Client: Which surface of the energy transducer TonB from Prosthecochloris does this antibody Fv cover?
The target sequence, possibly a single domain, is: MEHQKYYPRMAKRLSHEGVVHLKLVIAANGSIAELKLLMSSGYSSLDNAALEAVKKAAPFPDPQGYDRKDIALTIPLSYSLY
The starting antibody is: VH: QVQLVQSGAEVKKPGSSVKVSCKASGGTSSNYFISWVRQAPGQGLEWMGWIFPGLGIANYAQKFQGRVIITADESSNTAYMELNSLKSEDTAVYYCAKDLPIETSSGILEFSGALDIWGQGTMVTVSS VL: DIVLTQTPLSLPVSLGDQASISCRSSQSVVDSDGDNSFHWYLQKPGQSPKLLIYKISNRYSGVPDRFSGSGSGTDFTLKISRVEAEDLGVYFCSQTQYGFYLTFGAGTKLELK

Modelled complex:
Amino acid sequence: MEHQKYYPRMAKRLSHEGVVHLKLVIAANGSIAELKLLMSSGYSSLDNAALEAVKKAAPFPDPQGYDRKDIALTIPLSYSLY
Amino acid sequence: QVQLVQSGAEVKKPGSSVKVSCKASGGTSSNYFISWVRQAPGQGLEWMGWIFPGLGIANYAQKFQGRVIITADESSNTAYMELNSLKSEDTAVYYCAKDLPIETSSGILEFSGALDIWGQGTMVTVSS
Amino acid sequence: DIVLTQTPLSLPVSLGDQASISCRSSQSVVDSDGDNSFHWYLQKPGQSPKLLIYKISNRYSGVPDRFSGSGSGTDFTLKISRVEAEDLGVYFCSQTQYGFYLTFGAGTKLELK
Repeated sequence: MEHQKYYPRMAKRLSHEGVVHLKLVIAANGSIAELKLLMSSGYSSLDNAALEAVKKAAPFPDPQGYDRKDIALTIPLSYSLY
Repeated sequence: QVQLVQSGAEVKKPGSSVKVSCKASGGTSSNYFISWVRQAPGQGLEWMGWIFPGLGIANYAQKFQGRVIITADESSNTAYMELNSLKSEDTAVYYCAKDLPIETSSGILEFSGALDIWGQGTMVTVSS
Repeated sequence: DIVLTQTPLSLPVSLGDQASISCRSSQSVVDSDGDNSFHWYLQKPGQSPKLLIYKISNRYSGVPDRFSGSGSGTDFTLKISRVEAEDLGVYFCSQTQYGFYLTFGAGTKLELK
């Protein structure tokens, strides 16, 4: 997921920073069953970039040990300028 | 049944870092959440964060954000908690604990926070 | 952030007494199905905590039926119908916020009079 994350050009120019909190539900076959914004970073450009990063990371590994069950994860994606 | 075995006690100086290991046996660690919880002497329980080892996704309590790093090595069934910039108030027993896989009424497995299997604890003492 | 307030902080008992421990959450937080993710633990001296009750009222495997949990919204209760010596120790409540965070109460020490 971190390798799929990119900093939106305009957000970088405007020095927008924050943490995007997402809910991700992974189906037993590794596909995305649900992806939604739980807490906004305060900037729609960062929120949308975080959603795209998760979508690009699919398909995910099948969660071994939870066979035939969806699994929900809460994912914080941090955007910081150094 | 899964067992969690932690690394041994550590004595550290202020400003240093500690990395505690938590090895799972009797099952795979890849497919369930592992939490880290600490307890200072005579104090209550303080949750630090969790990891889902199969995806390497971690989440941290706000108090520890920026100081704690939780990781996992799937090949060794071992989770790690690293705490940086240690202070005397970080003296505590550090536990790892497995999340009980609970379905919601709609059949989704989520981080429940019901910690059913605990490691034996690792005493970390921070003193000059 | 959620704050869990346990009462009492110390509960002196005689063996065979009924015991009741309360935990109040600063917010009502539910999972995706509208259920509270609220749990109880016992920590005996020198031991790791042990899960007693999960999701308000479900006894974990091996927990005697003298333990019962109840509650809704922000108010939760653990009851022990007849206290035995093995029940002495510190009881913690906990609540999970949307799968992100876990919060513990400060603990209630169940001890002999």

Consultant: It covers the strand from Ile71 to Pro76, the preceding loop around Pro61 and Tyr66, and neighboring strand residues such as His21. Binder residues carry H: or L: for heavy or light chain, target residues have no prefix, and numbering is sequential along each chain. All structures and binding outcomes here are computational estimates, not measurements. Each step is compared with the reference, the best design so far.

Client: What does H:Phe111Leu do in CDR-H3?

Consultant: Predicted affinity is essentially unchanged. The phenylalanine only grazes Ala72, whereas leucine rests against Leu73. Losses elsewhere, including the H:Phe52 contact with Ile71, may offset that gain. The starting design remains the reference.

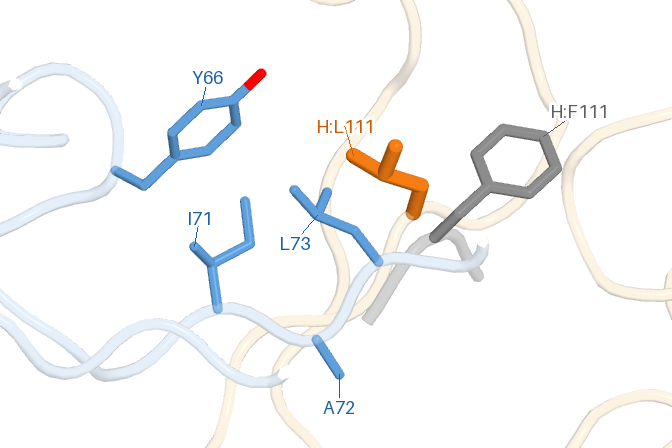
H:Phe111Leu near Ala72 and Leu73, with the old side chain gray, the new one orange and target residues blue. Each close-up shows one of several predicted models, with close polar atoms joined by dashes; the text counts only contacts that most of the models share.

Client: And L:Phe100Met in CDR-L3?

Consultant: Binding is predicted to stay about the same. Methionine retains the ring's contacts with His21 and Thr74 but not Leu38, suggesting that an aromatic is unnecessary here. It is not adopted.

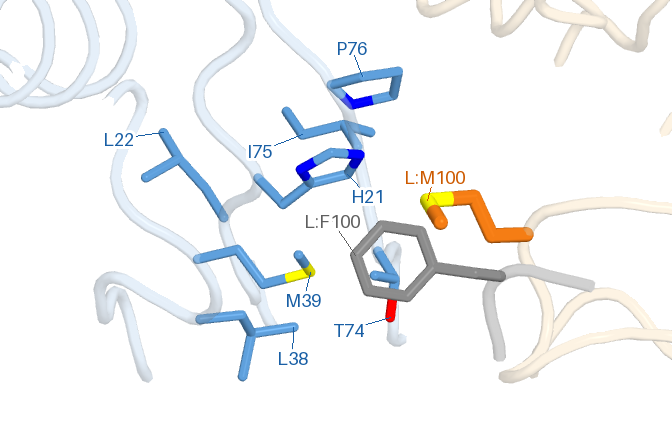
L:Phe100Met near His21, Leu38 and Thr74.

Client: What about H:Phe33Leu in CDR-H1?

Consultant: It is predicted to improve binding. The position itself loses contact, since phenylalanine lies against Leu73 and leucine hardly reaches it. However, H:Phe111 now meets Tyr66 and Ile71, so the smaller residue may let CDR-H3 settle against the target. This becomes the reference.

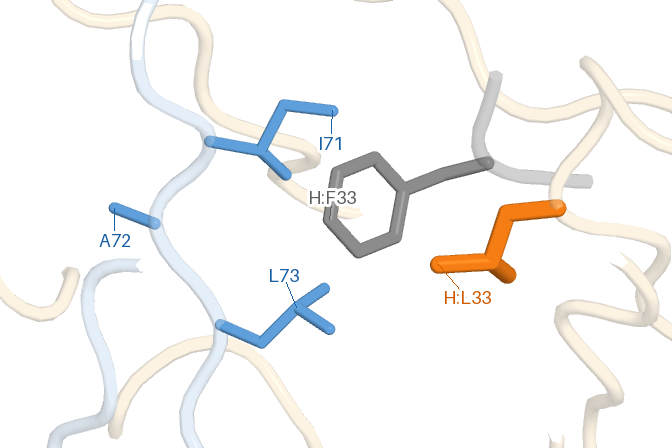
H:Phe33Leu near Ile71, Ala72 and Leu73.

Client: Suppose H:Tyr32Leu is paired with H:Phe111Ile?

Consultant: Predicted affinity decreases. Position H:32 loses its faint touch on Tyr66, and H:Ile111 trades Tyr66 and Ile71 for Leu73 and a backbone hydrogen bond with Ala72. H:Asn31 and H:Pro101 also release Tyr66. A weaker hold on that tyrosine is a plausible cause, and the pair is dropped.

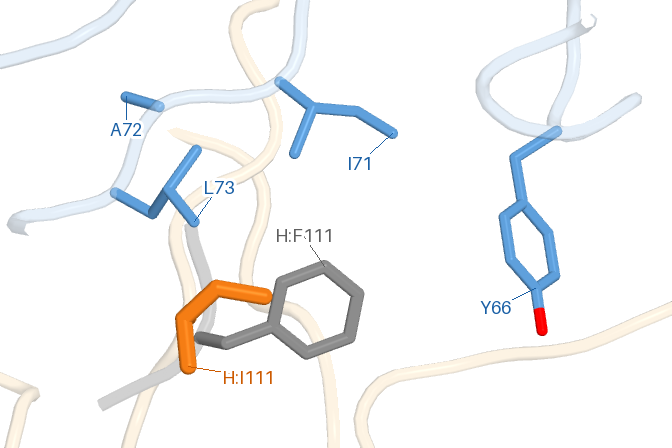
H:Phe111Ile near Tyr66, Ile71, Ala72 and Leu73.

Client: How does L:Phe100Asp fare?

Consultant: Little change in affinity is expected. The ring touches His21, Thr74 and Pro76, while aspartate finds no stable partner. New backbone hydrogen bonds, from H:Phe111 to Ala72 and L:Gly99 to His21, may compensate. The reference stands.

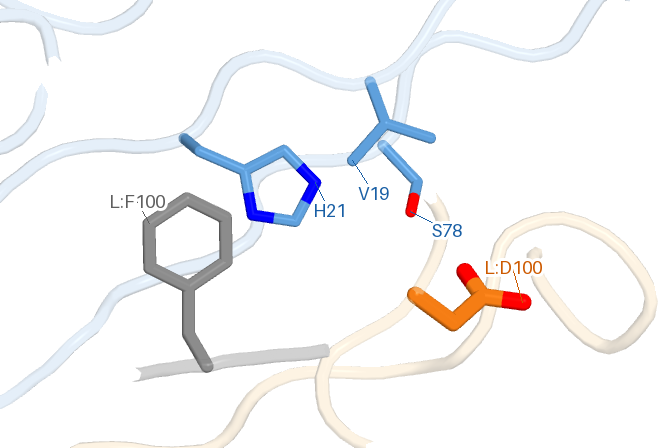
L:Phe100Asp near Val19, His21 and Ser78, with the old binder overlaid on the new pose.

Client: What happens with H:Leu109Trp and H:Phe111Ile?

Consultant: Together they are expected to reduce affinity. Tryptophan preserves leucine's contacts with Tyr66 and Lys69 and its backbone bonds with Asp70 and Ala72, adding a hydrogen bond to the Tyr66 backbone. H:Ile111 again exchanges Tyr66 and Ile71 for Leu73, while H:Phe52 loses Leu73 and H:Ile108 loses Val25. Isoleucine's branching may fit poorly, but it is never tested alone. Neither is kept.

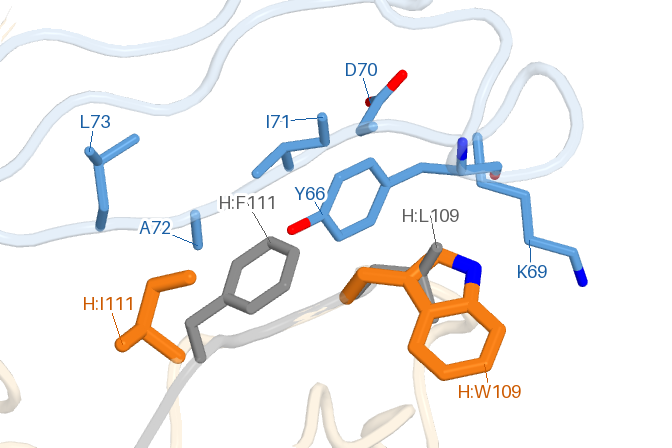
H:Leu109Trp and H:Phe111Ile near Tyr66, Lys69, Ile71 and Leu73.

Client: And H:Phe52Leu with H:Pro101Leu?

Consultant: Predicted binding holds roughly level. In CDR-H2, H:Leu52 keeps Leu73 but gives up Pro63, and in CDR-H3, H:Leu101 touches Tyr66 as proline does. Both sites stay nonpolar, which may explain the tolerance. The reference is unchanged.

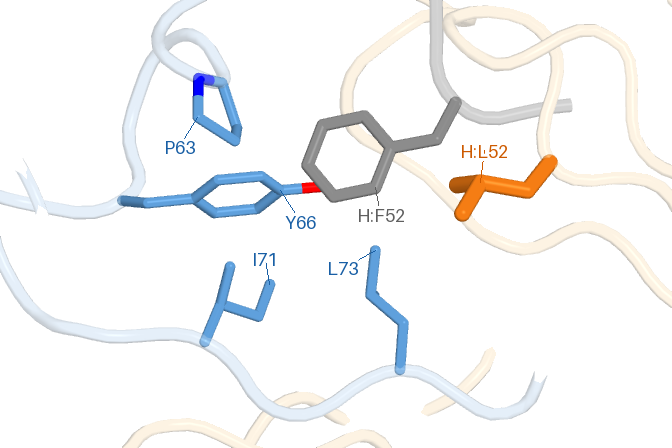
H:Phe52Leu near Pro63, Tyr66 and Leu73.

Client: What of H:Phe52Arg with H:Ile108Met?

Consultant: This pair is predicted to impair binding. Arginine also keeps Leu73 and loses Pro63, but brings a charge to a nonpolar patch. In CDR-H3, methionine retains Val25 and Asp70 while losing Ile71 and Ala72. Either could be responsible, and both are discarded.

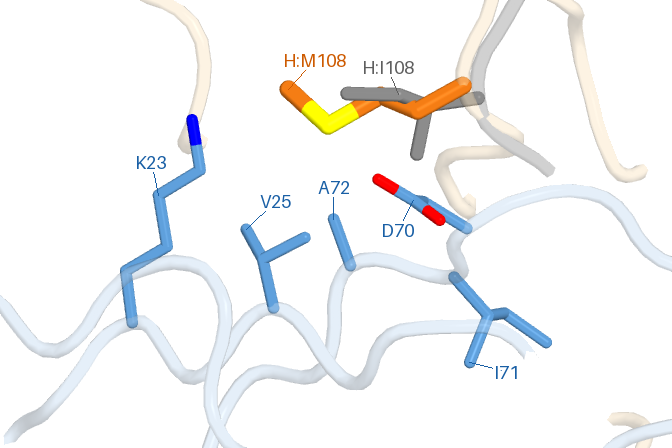
H:Ile108Met near Val25, Asp70, Ile71 and Ala72.

Client: How about H:Leu55Phe and H:Phe111Met?

Consultant: No appreciable change in affinity is predicted. In CDR-H2, the ring adds Phe60 and Ile71 to leucine's contacts with Ile26, Pro63 and Leu73. Methionine makes a backbone bond with Ala72 but surrenders Tyr66 and Ile71. The effects may cancel, and neither is carried forward.

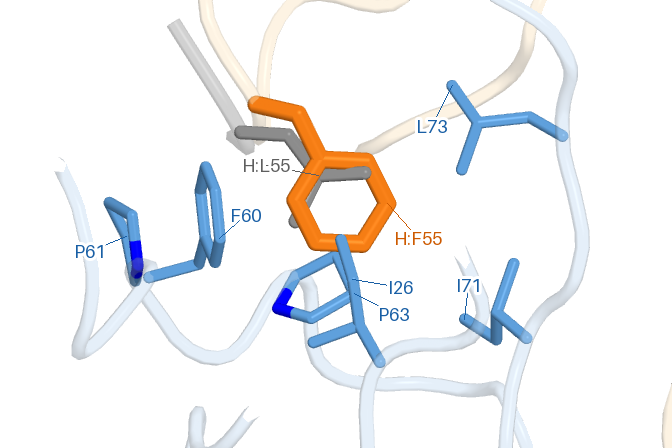
H:Leu55Phe near Ile26, Phe60, Pro63, Ile71 and Leu73.

Client: What follows from H:Ile57Arg and H:Leu109Asp?

Consultant: Predicted affinity falls, and the pose shifts. In CDR-H2, arginine leaves Met1 and Ile75 for Leu77. Aspartate keeps the backbone bonds, touches Ile71 and forms a salt bridge with Lys69, but loses leucine's contact with Tyr66. The ion pair apparently cannot repay the disrupted nonpolar packing, so the reference stays.

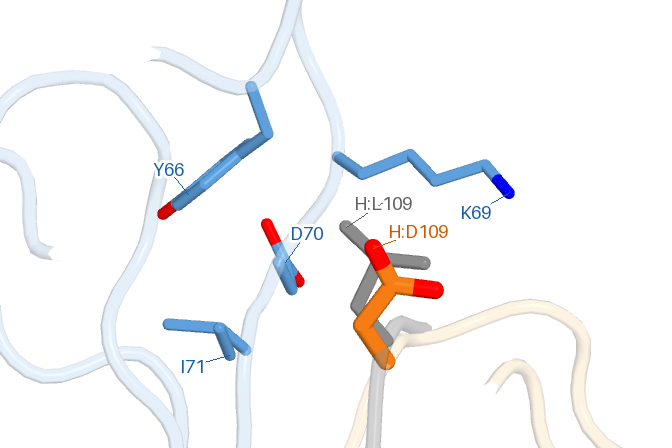
H:Leu109Asp near Tyr66, Lys69, Asp70 and Ile71.

Client: And H:Gly54Leu with H:Ile57Ser?

Consultant: These are expected to enhance affinity. Glycine scarcely reaches Pro61 and Pro63, whereas leucine nestles against both. Serine gives up isoleucine's hold on Met1 and Ile75, but H:Leu55 gains Met1 and Leu24, and H:Trp50 gains Pro76. One substitution may fill a gap while the other makes room, though their contributions cannot be separated. Both enter the reference.

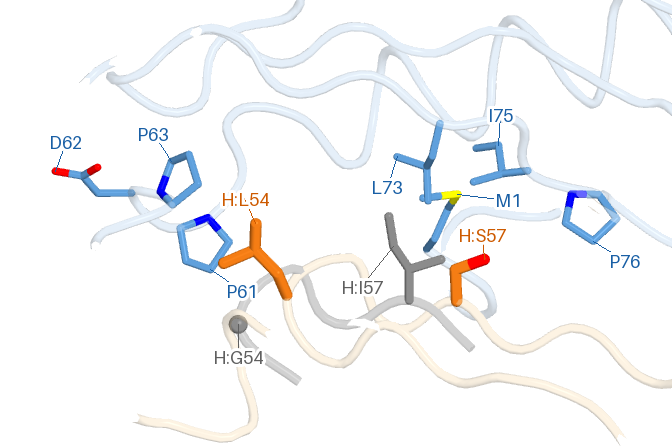
H:Gly54Leu and H:Ile57Ser near Met1, Pro61, Pro63 and Ile75.

Client: What do H:Leu54Phe and H:Leu55Arg do?

Consultant: They are predicted to impair binding. H:Phe54 keeps Pro61, loses Pro63 and reaches Met1, Phe60 and Leu73. H:Arg55 merely brushes Met1, abandoning the cluster of Leu24, Ile26, Phe60 and Leu73 that leucine occupies. That hydrophobic site probably disfavors a charge, although the substitution at H:54 could contribute. Both leucines stay.

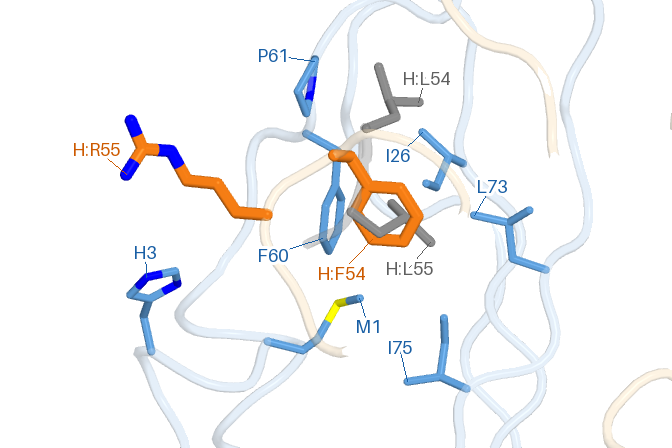
H:Leu54Phe and H:Leu55Arg near Met1, Ile26, Phe60, Pro61 and Leu73.

Client: What about H:Phe111Leu with L:Phe100Ile?

Consultant: Predicted affinity increases. H:Leu111 keeps what phenylalanine has in this reference: Ile71, Leu73 and the backbone bond with Ala72. L:Ile100 retains Thr74 and swaps His21 for Pro76, while L:Tyr101 settles against His21 and L:Asp33 forms a salt bridge with Lys23. The light chain may therefore seat better. H:Phe111Leu alone is neutral in the starting design, but the background now differs, so neither gets sole credit. This is the new reference.

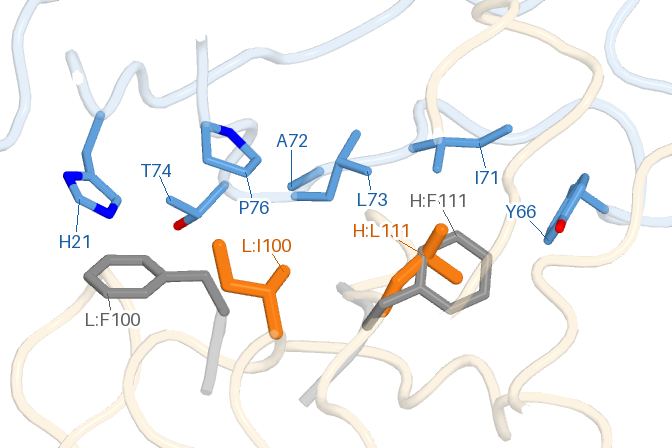
H:Phe111Leu and L:Phe100Ile near His21, Ile71, Leu73, Thr74 and Pro76.

Client: And H:Glu103Lys with L:Tyr98Asp?

Consultant: Predicted affinity hardly moves. In CDR-H3, lysine replaces a salt bridge to Lys69 with a nearby like charge. In CDR-L3, aspartate touches His21 but loses tyrosine's contacts with Met39 and Thr74, including a backbone hydrogen bond. The contacts do not explain why this costs so little. The reference is retained.

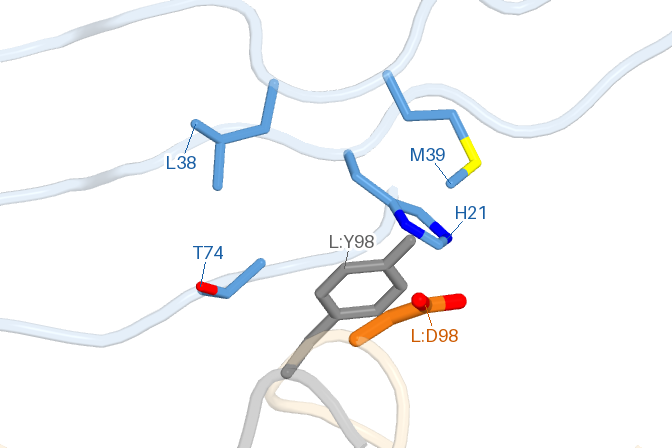
L:Tyr98Asp near His21, Met39 and Thr74.

Client: How do H:Ile108Phe and L:Tyr101Leu fare?

Consultant: They are expected to reduce affinity. Phenylalanine keeps Asp70 and adds Val25, but leucine loses both tyrosine's hydrogen bond and its packing with His21, and H:Leu111 leaves Leu73. Those losses may matter, yet the previous step tolerates losing that bond and the Leu73 contact, so the cause is uncertain. Neither is adopted.

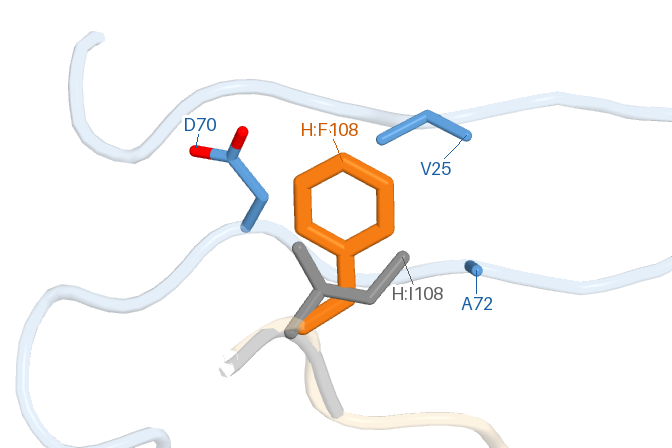
H:Ile108Phe near Val25, Asp70 and Ala72.

Client: What about H:Leu109Ser with L:Asp33Gly?

Consultant: Predicted affinity decreases. Serine maintains the backbone bonds with Asp70 and Ala72 but lacks leucine's reach to Tyr66 and Lys69. Glycine in CDR-L1 removes the Lys23 salt bridge, and H:Asn31 loses its bond to Tyr66. Backbone pairing seems insufficient to cover these losses, and the pair is dropped.

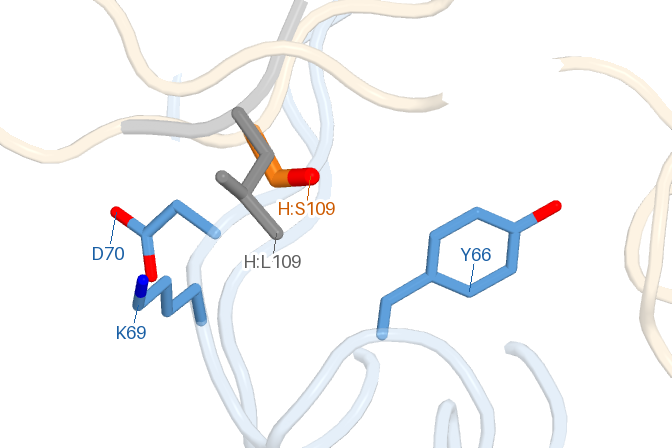
H:Leu109Ser near Tyr66, Lys69 and Asp70.

Client: Which design comes out best overall?

Consultant: The one carrying H:Phe33Leu, H:Gly54Leu, H:Ile57Ser, H:Phe111Leu and L:Phe100Ile. It is predicted to bind far better than the start, with a confidently modelled interface.
Its sequence is: VH: QVQLVQSGAEVKKPGSSVKVSCKASGGTSSNYLISWVRQAPGQGLEWMGWIFPLLGSANYAQKFQGRVIITADESSNTAYMELNSLKSEDTAVYYCAKDLPIETSSGILELSGALDIWGQGTMVTVSS VL: DIVLTQTPLSLPVSLGDQASISCRSSQSVVDSDGDNSFHWYLQKPGQSPKLLIYKISNRYSGVPDRFSGSGSGTDFTLKISRVEAEDLGVYFCSQTQYGIYLTFGAGTKLELK

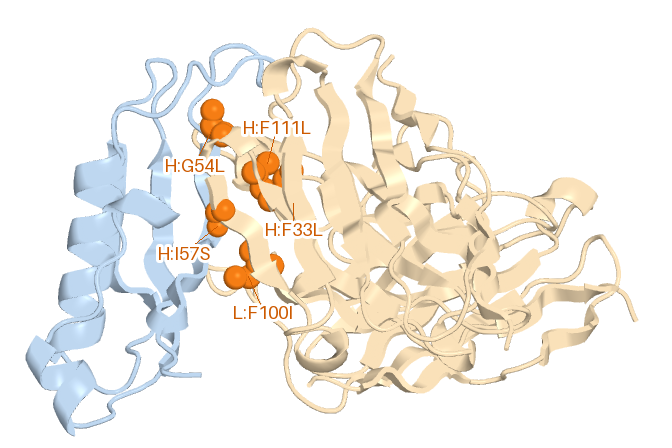
The final complex, with the target pale blue, the binder pale orange and side chains that differ from the start as orange spheres.

Client: So what does this target want from a binder?

Consultant: The predictions favor backbone pairing along its strand, flanked by well-fitted nonpolar side chains. H:Leu109 and H:Leu111 supply the hydrogen bonds with Asp70 and Ala72 while covering Tyr66, Lys69, Ile71 and Leu73. H:Leu54 suits Pro61 and Pro63, and H:55 favors a hydrophobic residue for the cluster around Ile26, Phe60 and Leu73.

Bigger is not always better: the favored design has leucine at H:33, serine at H:57 and isoleucine at L:100, a fairly tolerant position. At the light-chain edge, it pairs L:Tyr101 with His21 and L:Asp33 with Lys23, whereas the salt bridge to Lys69 appears dispensable.

The predictions argue against arginine at H:52, H:55 or H:57, isoleucine at H:111, and replacing H:Ile108 or H:Leu109. Each warning comes from paired substitutions, so the blame on any single residue remains an inference.